Engineer: The target is macrophage mannose receptor 1-like from Diabrotica virgifera virgifera: TIEAPTPLRGLRGFDKEKDTIVFEDTIYYIGYAWEGNWLQAMFHCKSLDMDLLSIESKEENDFLSRKLKELLQGREYNFYTSGTRLPYNKWIWMSTGRPVTFTNWKPNEPNNYMDNDETCIEVQYRYETGLRWNDENRETSDNVICEAKITKDCELNSYNNV

The starting nanobody, numbered sequentially like the target, is: EVQLLESGGGLVQPGGSLRLSCAASGRTFSNAPLAWFRQAPGKERELVSEITWSGRTKYADSVKGRFTISRDNSKNTLYLQMNSLKPEDTAVYYCNALVNEGLLIINYWGQGTLVTVSS

Predicted starting complex, target first:
Amino acid sequence: TIEAPTPLRGLRGFDKEKDTIVFEDTIYYIGYAWEGNWLQAMFHCKSLDMDLLSIESKEENDFLSRKLKELLQGREYNFYTSGTRLPYNKWIWMSTGRPVTFTNWKPNEPNNYMDNDETCIEVQYRYETGLRWNDENRETSDNVICEAKITKDCELNSYNNV
Amino acid sequence: EVQLLESGGGLVQPGGSLRLSCAASGRTFSNAPLAWFRQAPGKERELVSEITWSGRTKYADSVKGRFTISRDNSKNTLYLQMNSLKPEDTAVYYCNALVNEGLLIINYWGQGTLVTVSS
């Protein structure tokens, strides 16, 4: 059985800076043990009160690449993001409703000529290259990264220290 | 307290075999990827083999066909069968579990067991 992450509310001993992956005001869950298709990934993150990953800057992409290198110890995984071209044949982040502007595609991706079935963005983590992006069929089984916004006054260290 | 304890290391001749064990205590790891790493003197720690919660395995190229990773979730134990050992396999072997605890990603490491392959 795969354990889902516990919502931040009520956690004891939690230290945002020491024990989590945080970039600016965003916290991440790296679901390397969860697998499913793209819609299942979207639903899974929502069931945790999070959103499927959106990567909107080089700095965010580089940060996640560094943290995964530290944590995965040479393990390599592919993860779904919320990126898709399904609604309008244009790449958008479903979780935010914003267009995809920053990209970090693998060489020769996405292939505009060849595959009408590859409508979702996955990130492929590899030790030497970090996170590079690939378009993928929405029915392929992948791992997941979820994200959520956190606030200074939300269910964090003060509640965890009681 | 969560602990991983390796055993089964020792001195062995080239071509020989050893079986390493890693006993886990303090929690179960049935839902976590488990792995063996090794570190030879003066070298960086490297991934030797991994087994996922679903039983899928991966091996470093240098050990494929010679090493077999396995897990026994009922005993909370990870194993590495090492056959056809070579001097370059000499290293301290470490057990590792990659665990989500809430949003946290934690690597649990054992203390290591020494394997020496020499004639």
């Amino acid at each position: 059985t795969i354990e889902a992450p516990t919502p931040l509310r009520g956690l004891r001993g939690f230290d945002k800076e020491k024990d989590t992956i945080v970039f600016e005001d965003t916290i991440y869950y790296i679901g390397y043990a969860w697998e499913g298709n793209w819609l299942q990934a979207m639903f899974h993150c929502k069931s945790l009160d999070m959103d499927l990953l959106s990567i909107e800057s080089k700095e965010e992409n580089d940060f996640l690449s560094r943290k995964l290198k530290e944590l995965l110890q040479g393990r390599e995984y592919n993860f779904y993001t919320s990126g898709t071209r399904l609604p309008y044949n244009k790449w958008i982040w479903m979780s935010t409703g914003r267009p995809v502007t920053f990209t970090n595609w693998k060489p020769n991706e996405p292939n505009n000529y060849m595959d009408n079935d590859e409508t979702c963005i996955e990130v492929q983590y590899r030790y030497e290259t970090g996170l590079r992006w690939n378009d993928e069929n929405r029915e392929t089984s992948d791992n997941v990264i979820c994200e959520a916004k956190i606030t200074k006054d939300c269910e964090l260290n003060s509640y965890n220290n009681v | 307290e969560v602990q991983l304890l390796e055993s089964g290391g020792g001195l062995v001749q080239p071509g020989g075999s050893l079986r390493l064990s890693c006993a886990a205590s303090g929690r179960t790891f049935s839902n976590a990827p488990l792995a063996w790493f090794r570190q030879a003197p003066g070298k960086e720690r490297e991934l030797v083999s991994e087994i996922t919660w679903s039983g899928r395995t991966k091996y470093a190229d240098s050990v494929k066909g010679r090493f077999t990773i396995s897990r026994d979730n009922s005993k909370n134990t990870l194993y590495l069968q090492m056959n056809s050992l070579k001097p370059e396999d000499t290293a301290v072997y470490y057990c590792n579990a990659l665990v989500n605890e809430g949003l946290l990603i934690i690597n649990y490491w054992g203390q290591g067991t020494l394997v020496t392959v020499s004639s």

Analyst: Every structure and effect on binding here is a computed prediction, not a measurement.

Engineer: Should I expect W53G in CDR2 with V99I in CDR3 to leave binding intact, or change it?

Analyst: Leave it intact, by prediction. W53 rests against target A33 and hydrogen-bonds to its backbone; glycine gives up both, apparently at little cost. Position 99 holds target Y32 through its backbone, which isoleucine does equally well. The starting design remains the running best.

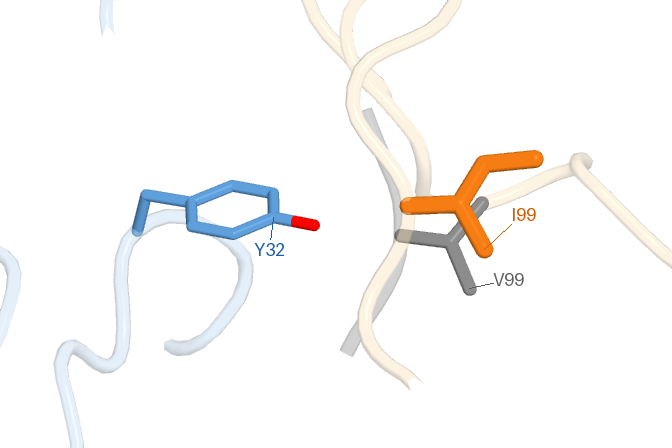
V99I beside target Y32, with the old side chain gray, the new one orange and target residues blue. In every panel, a dashed line is a polar contact in that particular model; the text goes by what most predictions agree on, which may be fewer bonds.

Engineer: Up, down or flat: how does the CDR2 variant E50W, R56H affect binding?

Analyst: Down, as modelled. E50 forms a salt bridge with target R75 and a hydrogen bond with Y77. Tryptophan lies against both and E76, but offers no negative charge. H56 also drops the salt bridge to target E35. The lost charge pairing may be responsible, though neither mutation is isolated.

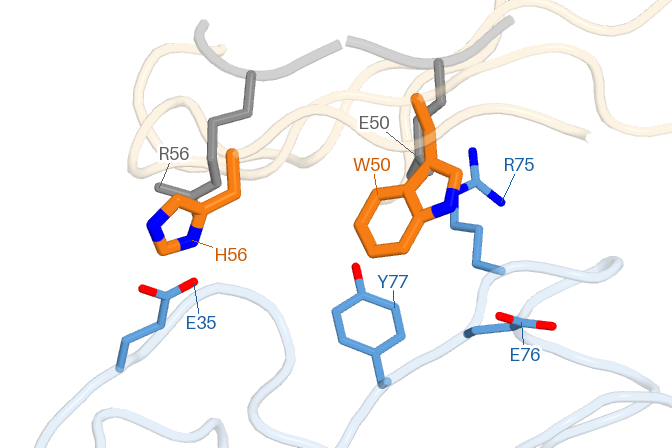
E50W and R56H with target E35, R75, E76 and Y77.

Engineer: Is L103H with L104I, in CDR3, affinity-enhancing, affinity-reducing or affinity-neutral?

Analyst: Predicted affinity-neutral, so neither is kept. Histidine stays against target I27 and trades Y29 for M50. Isoleucine keeps target D19 and T20 but leaves F14. This stretch seems to tolerate some rearrangement.

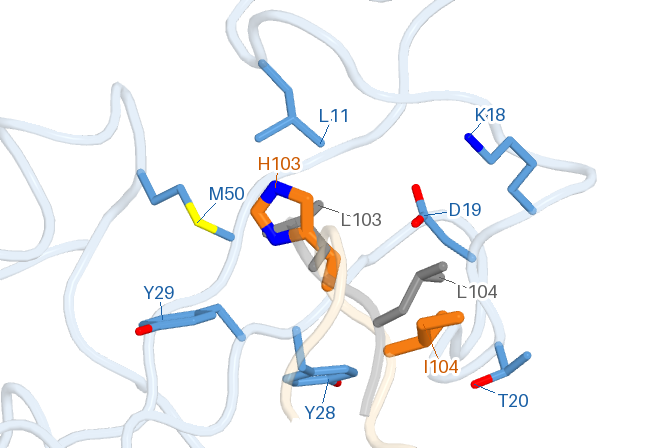
L103H and L104I near target D19, T20, Y29 and M50.

Engineer: Does P33R in CDR1 with R56Y change binding?

Analyst: Yes, predicted binding is far worse. In the running best, P33 touches target Y32 and R56 pairs with E35. The variant cannot be placed reliably. A long, positive arginine might be unwelcome near target R75, but that is conjecture.

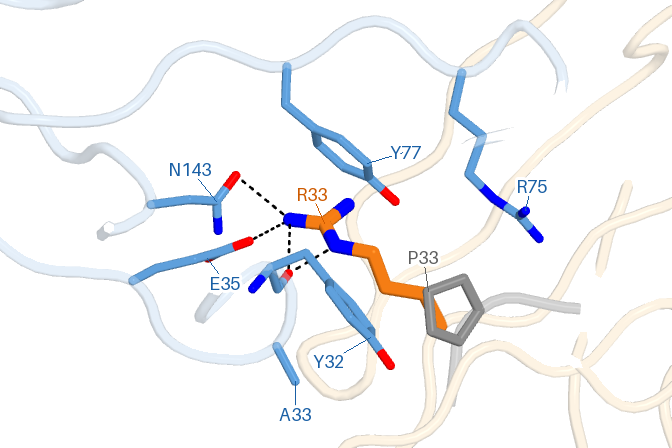
P33R among target Y32, E35, R75 and Y77.

Engineer: Up, down or flat for L98V and L103F in CDR3?

Analyst: Down, by prediction. L98 lies against target Y32 and R75, and L103 against the strand residues I27 and Y29. Valine shortens one side chain and phenylalanine enlarges the other. Either could spoil the fit, but the pose is too uncertain to tell.

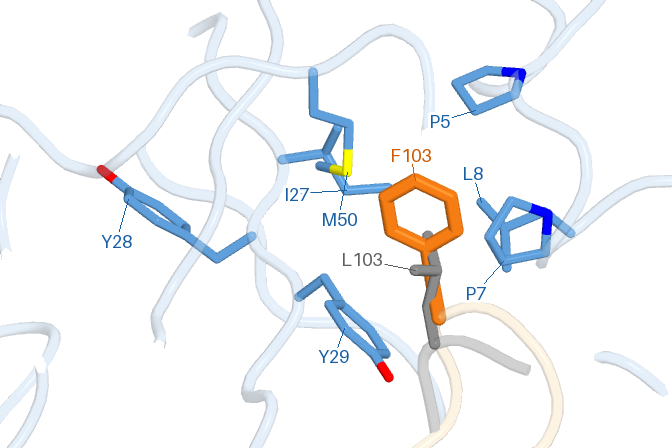
L103F near target I27, Y28, Y29 and M50.

Engineer: How would you categorise G102V with L103Y, also in CDR3?

Analyst: Affinity-reducing, as computed. G102 only grazes target Y29, and valine adds little contact. Tyrosine keeps target I27 and trades Y29 for M50, as the tolerated histidine does, so that swap does not explain the decline. A larger ring or the loss of glycine's flexibility might.

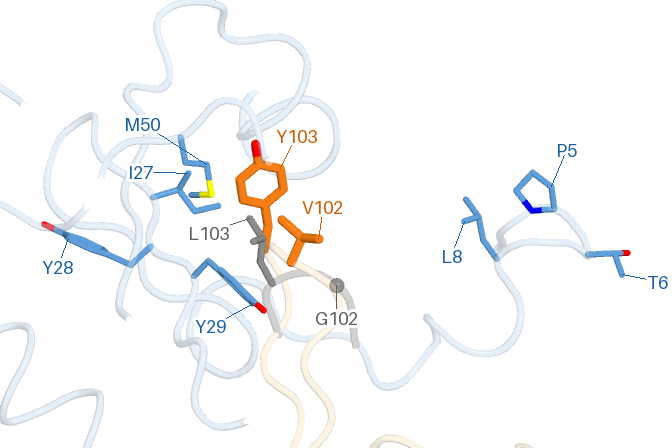
G102V and L103Y near target I27, Y28, Y29 and M50.

Engineer: Should L34V in CDR1 with R56D leave binding intact?

Analyst: Yes, the prediction is about the same, and the running best stands. Leucine and valine both just brush target R75. Aspartate removes the salt bridge to target E35, while binder W53 gains contact there. That bridge looks dispensable, which suggests that E50W and P33R matter more in the earlier declines.

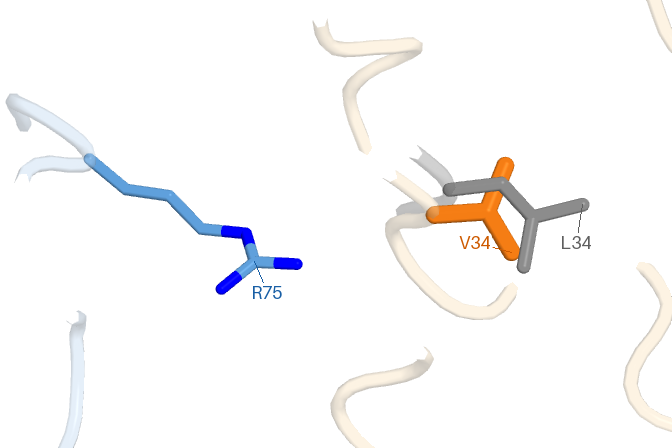
L34V beside target R75.

Engineer: Which way does binding go with E50I and, in CDR3, I105T?

Analyst: Sharply down in the prediction, with no dependable pose. Isoleucine cannot replace E50's polar bonds to target R75 and Y77. Threonine puts a smaller, polar group where I105 meets the hydrophobic target residues I30 and L71. Both are plausible costs.

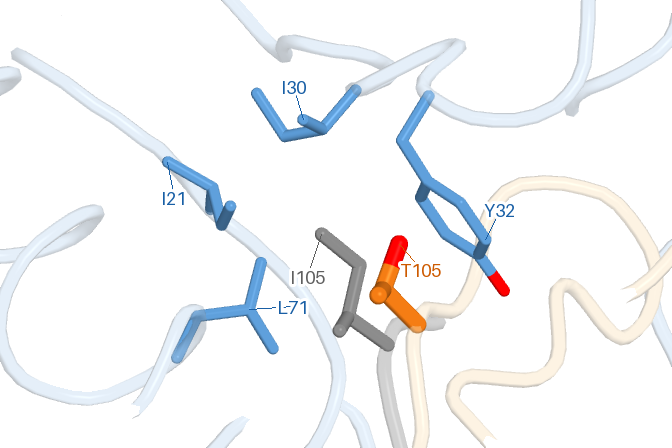
I105T among target I21, I30, Y32 and L71.

Engineer: How does N96D alone, at the base of CDR3, classify?

Analyst: Predicted affinity-reducing. Asparagine's hydrogen bond to target R75 becomes a salt bridge, yet the design fares worse. Binder E50 already pairs with that arginine, so a second acid may cost more to strip of water than it returns.

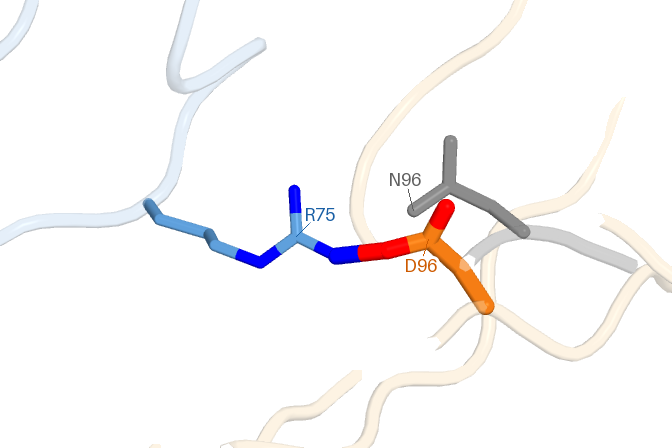
N96D beside target R75.

Engineer: Should I expect I105F to change binding?

Analyst: Yes, for the better, by prediction. Phenylalanine keeps target I30 and L71, adds Y29 and Y32, and forms a backbone-to-backbone hydrogen bond with D19. The ring probably fills this hydrophobic patch more fully, outweighing the contacts with Y32 that binder V99 and N100 lose. This becomes the running best.

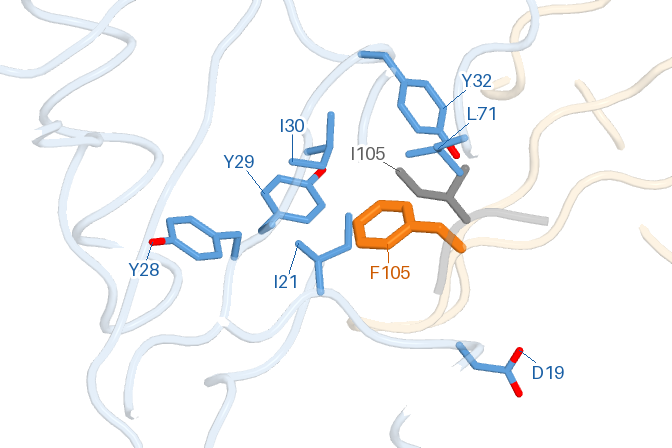
I105F among target D19, Y29, I30, Y32 and L71.

Engineer: Up, down or flat for L98E with L104V?

Analyst: Far down, as modelled, and the placement is unreliable. L98 now sits against target Y32, L71 and R75, where glutamate would bring charge into partly hydrophobic surroundings. Valine shortens L104, which reaches target L11, F14 and D19. The two effects cannot be separated.

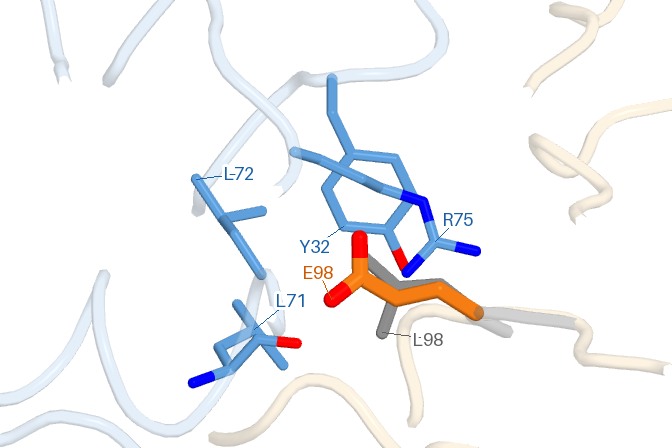
L98E overlaid on the running best's pose, with target Y32, L71, L72 and R75.

Engineer: What category fits T52N in CDR2 with L98H?

Analyst: Strongly affinity-reducing in the prediction, again without a trustworthy pose. T52 has no consistent target contact, so suspicion falls on the polar ring replacing leucine beside target Y32 and L71. Still, T52N could disturb its own loop.

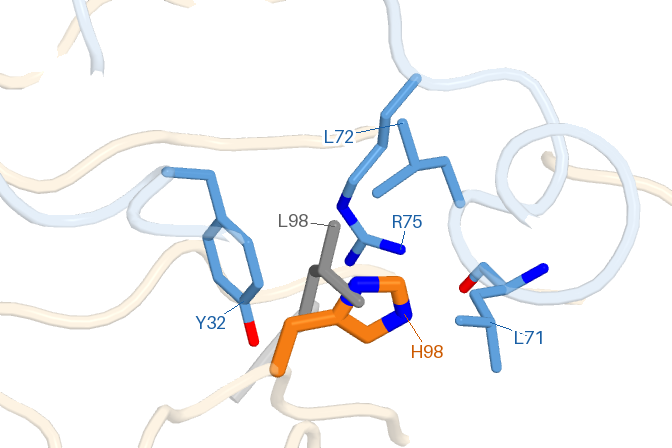
L98H with target Y32, L71, L72 and R75.

Engineer: Do S54N in CDR2 and N100H in CDR3 leave binding intact, or change it?

Analyst: They change predicted binding for the better. S54 has no lasting contact, whereas the longer asparagine hydrogen-bonds to target E35. Histidine keeps N100's backbone bond to target Y32 and lays its ring against Y29. Binder W53 also gains target W34 and a bond to Y32's backbone. The pair shares the credit and joins the running best.

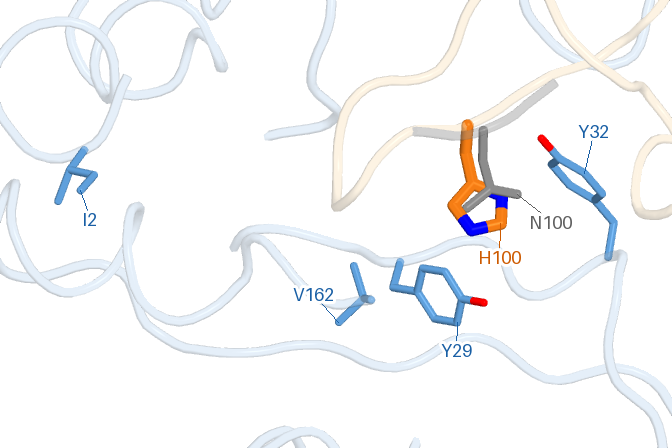
N100H near target I2, Y29 and Y32.

Engineer: Up, down or flat with P33N and F105P?

Analyst: Up, as computed, and both are carried forward. Asparagine trades proline's contact with target Y32 for a hydrogen bond to Y77. P105 keeps target I21, Y32 and L71, but loses Y29, I30 and the backbone bond to D19, proline having no amide hydrogen to donate. The pose shifts: binder H100 bonds to target I30's backbone, L103 leaves I27 for P5 and T20, and L98 loses L71 and its backbone bond to Y32. Proline may stiffen the loop favorably, but neither mutation is isolated.

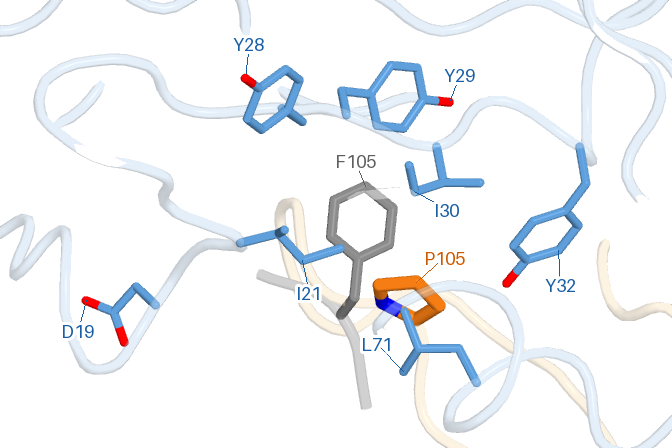
F105P among target D19, I21, Y29, I30, Y32 and L71.

Engineer: Does L104F enhance affinity, reduce it or neither?

Analyst: Neither, by prediction, so leucine stays. The contact moves from target T20 to D19, with gains and losses around Y32. The ring seems to find no better hydrophobic partner.

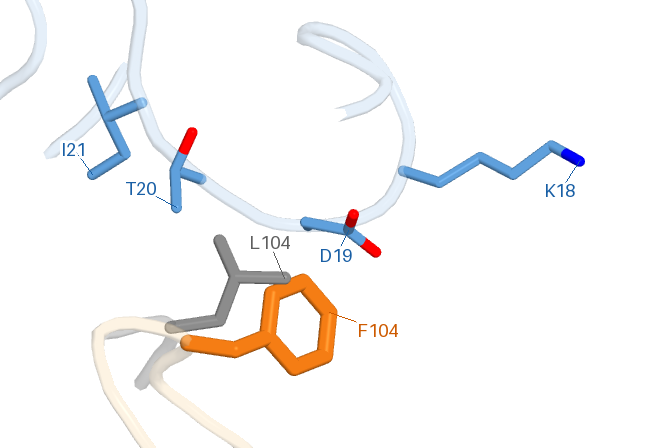
L104F near target K18, D19, T20 and I21.

Engineer: Should I expect R56K to change binding?

Analyst: No, it is predicted to stay about the same. Lysine preserves the positive charge and the salt bridge to target E35, while binder H100 loses a hydrogen bond to Y32. The running best keeps arginine.

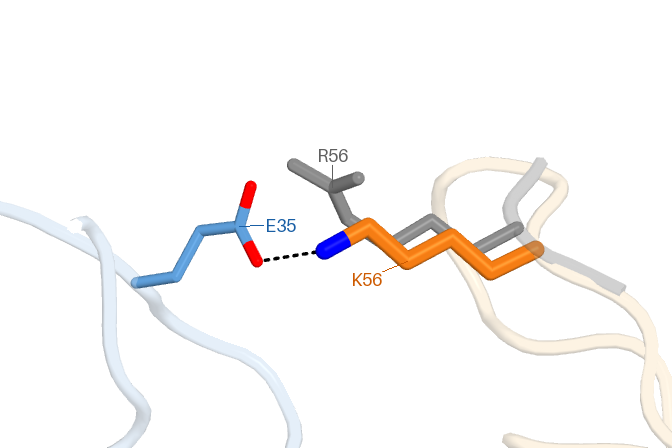
R56K beside target E35.

Engineer: Which design comes out best overall?

Analyst: The one carrying P33N, S54N, N100H and I105P, reached through I105F. Its modelled interface is confident, and its predicted binding is far better than the start's: EVQLLESGGGLVQPGGSLRLSCAASGRTFSNANLAWFRQAPGKERELVSEITWNGRTKYADSVKGRFTISRDNSKNTLYLQMNSLKPEDTAVYYCNALVHEGLLPINYWGQGTLVTVSS

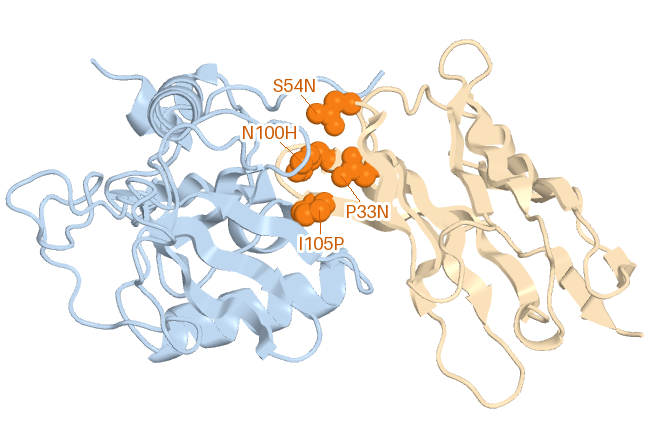
The final complex, target pale blue and binder pale orange, with side chains that differ from the start as orange spheres.

Engineer: What does this target want from a binder?

Analyst: The predictions favor a CDR3 fitted around target Y29, Y32 and L71, with leucine at 98, histidine at 100 and a nonpolar ring at 105: phenylalanine, or proline alongside N33. Around target R75 and Y77, they favor an acid at 50 and neutral amides at 33 and 96. Target E35 takes a hydrogen bond from N54, while binder positions 53, 56 and 104 appear more forgiving.

The clearest thing to avoid is a second acid at 96. Replacing E50 or L98, or introducing R33, T105, F103 or Y103, also accompanies poorer predicted binding, though always alongside another mutation.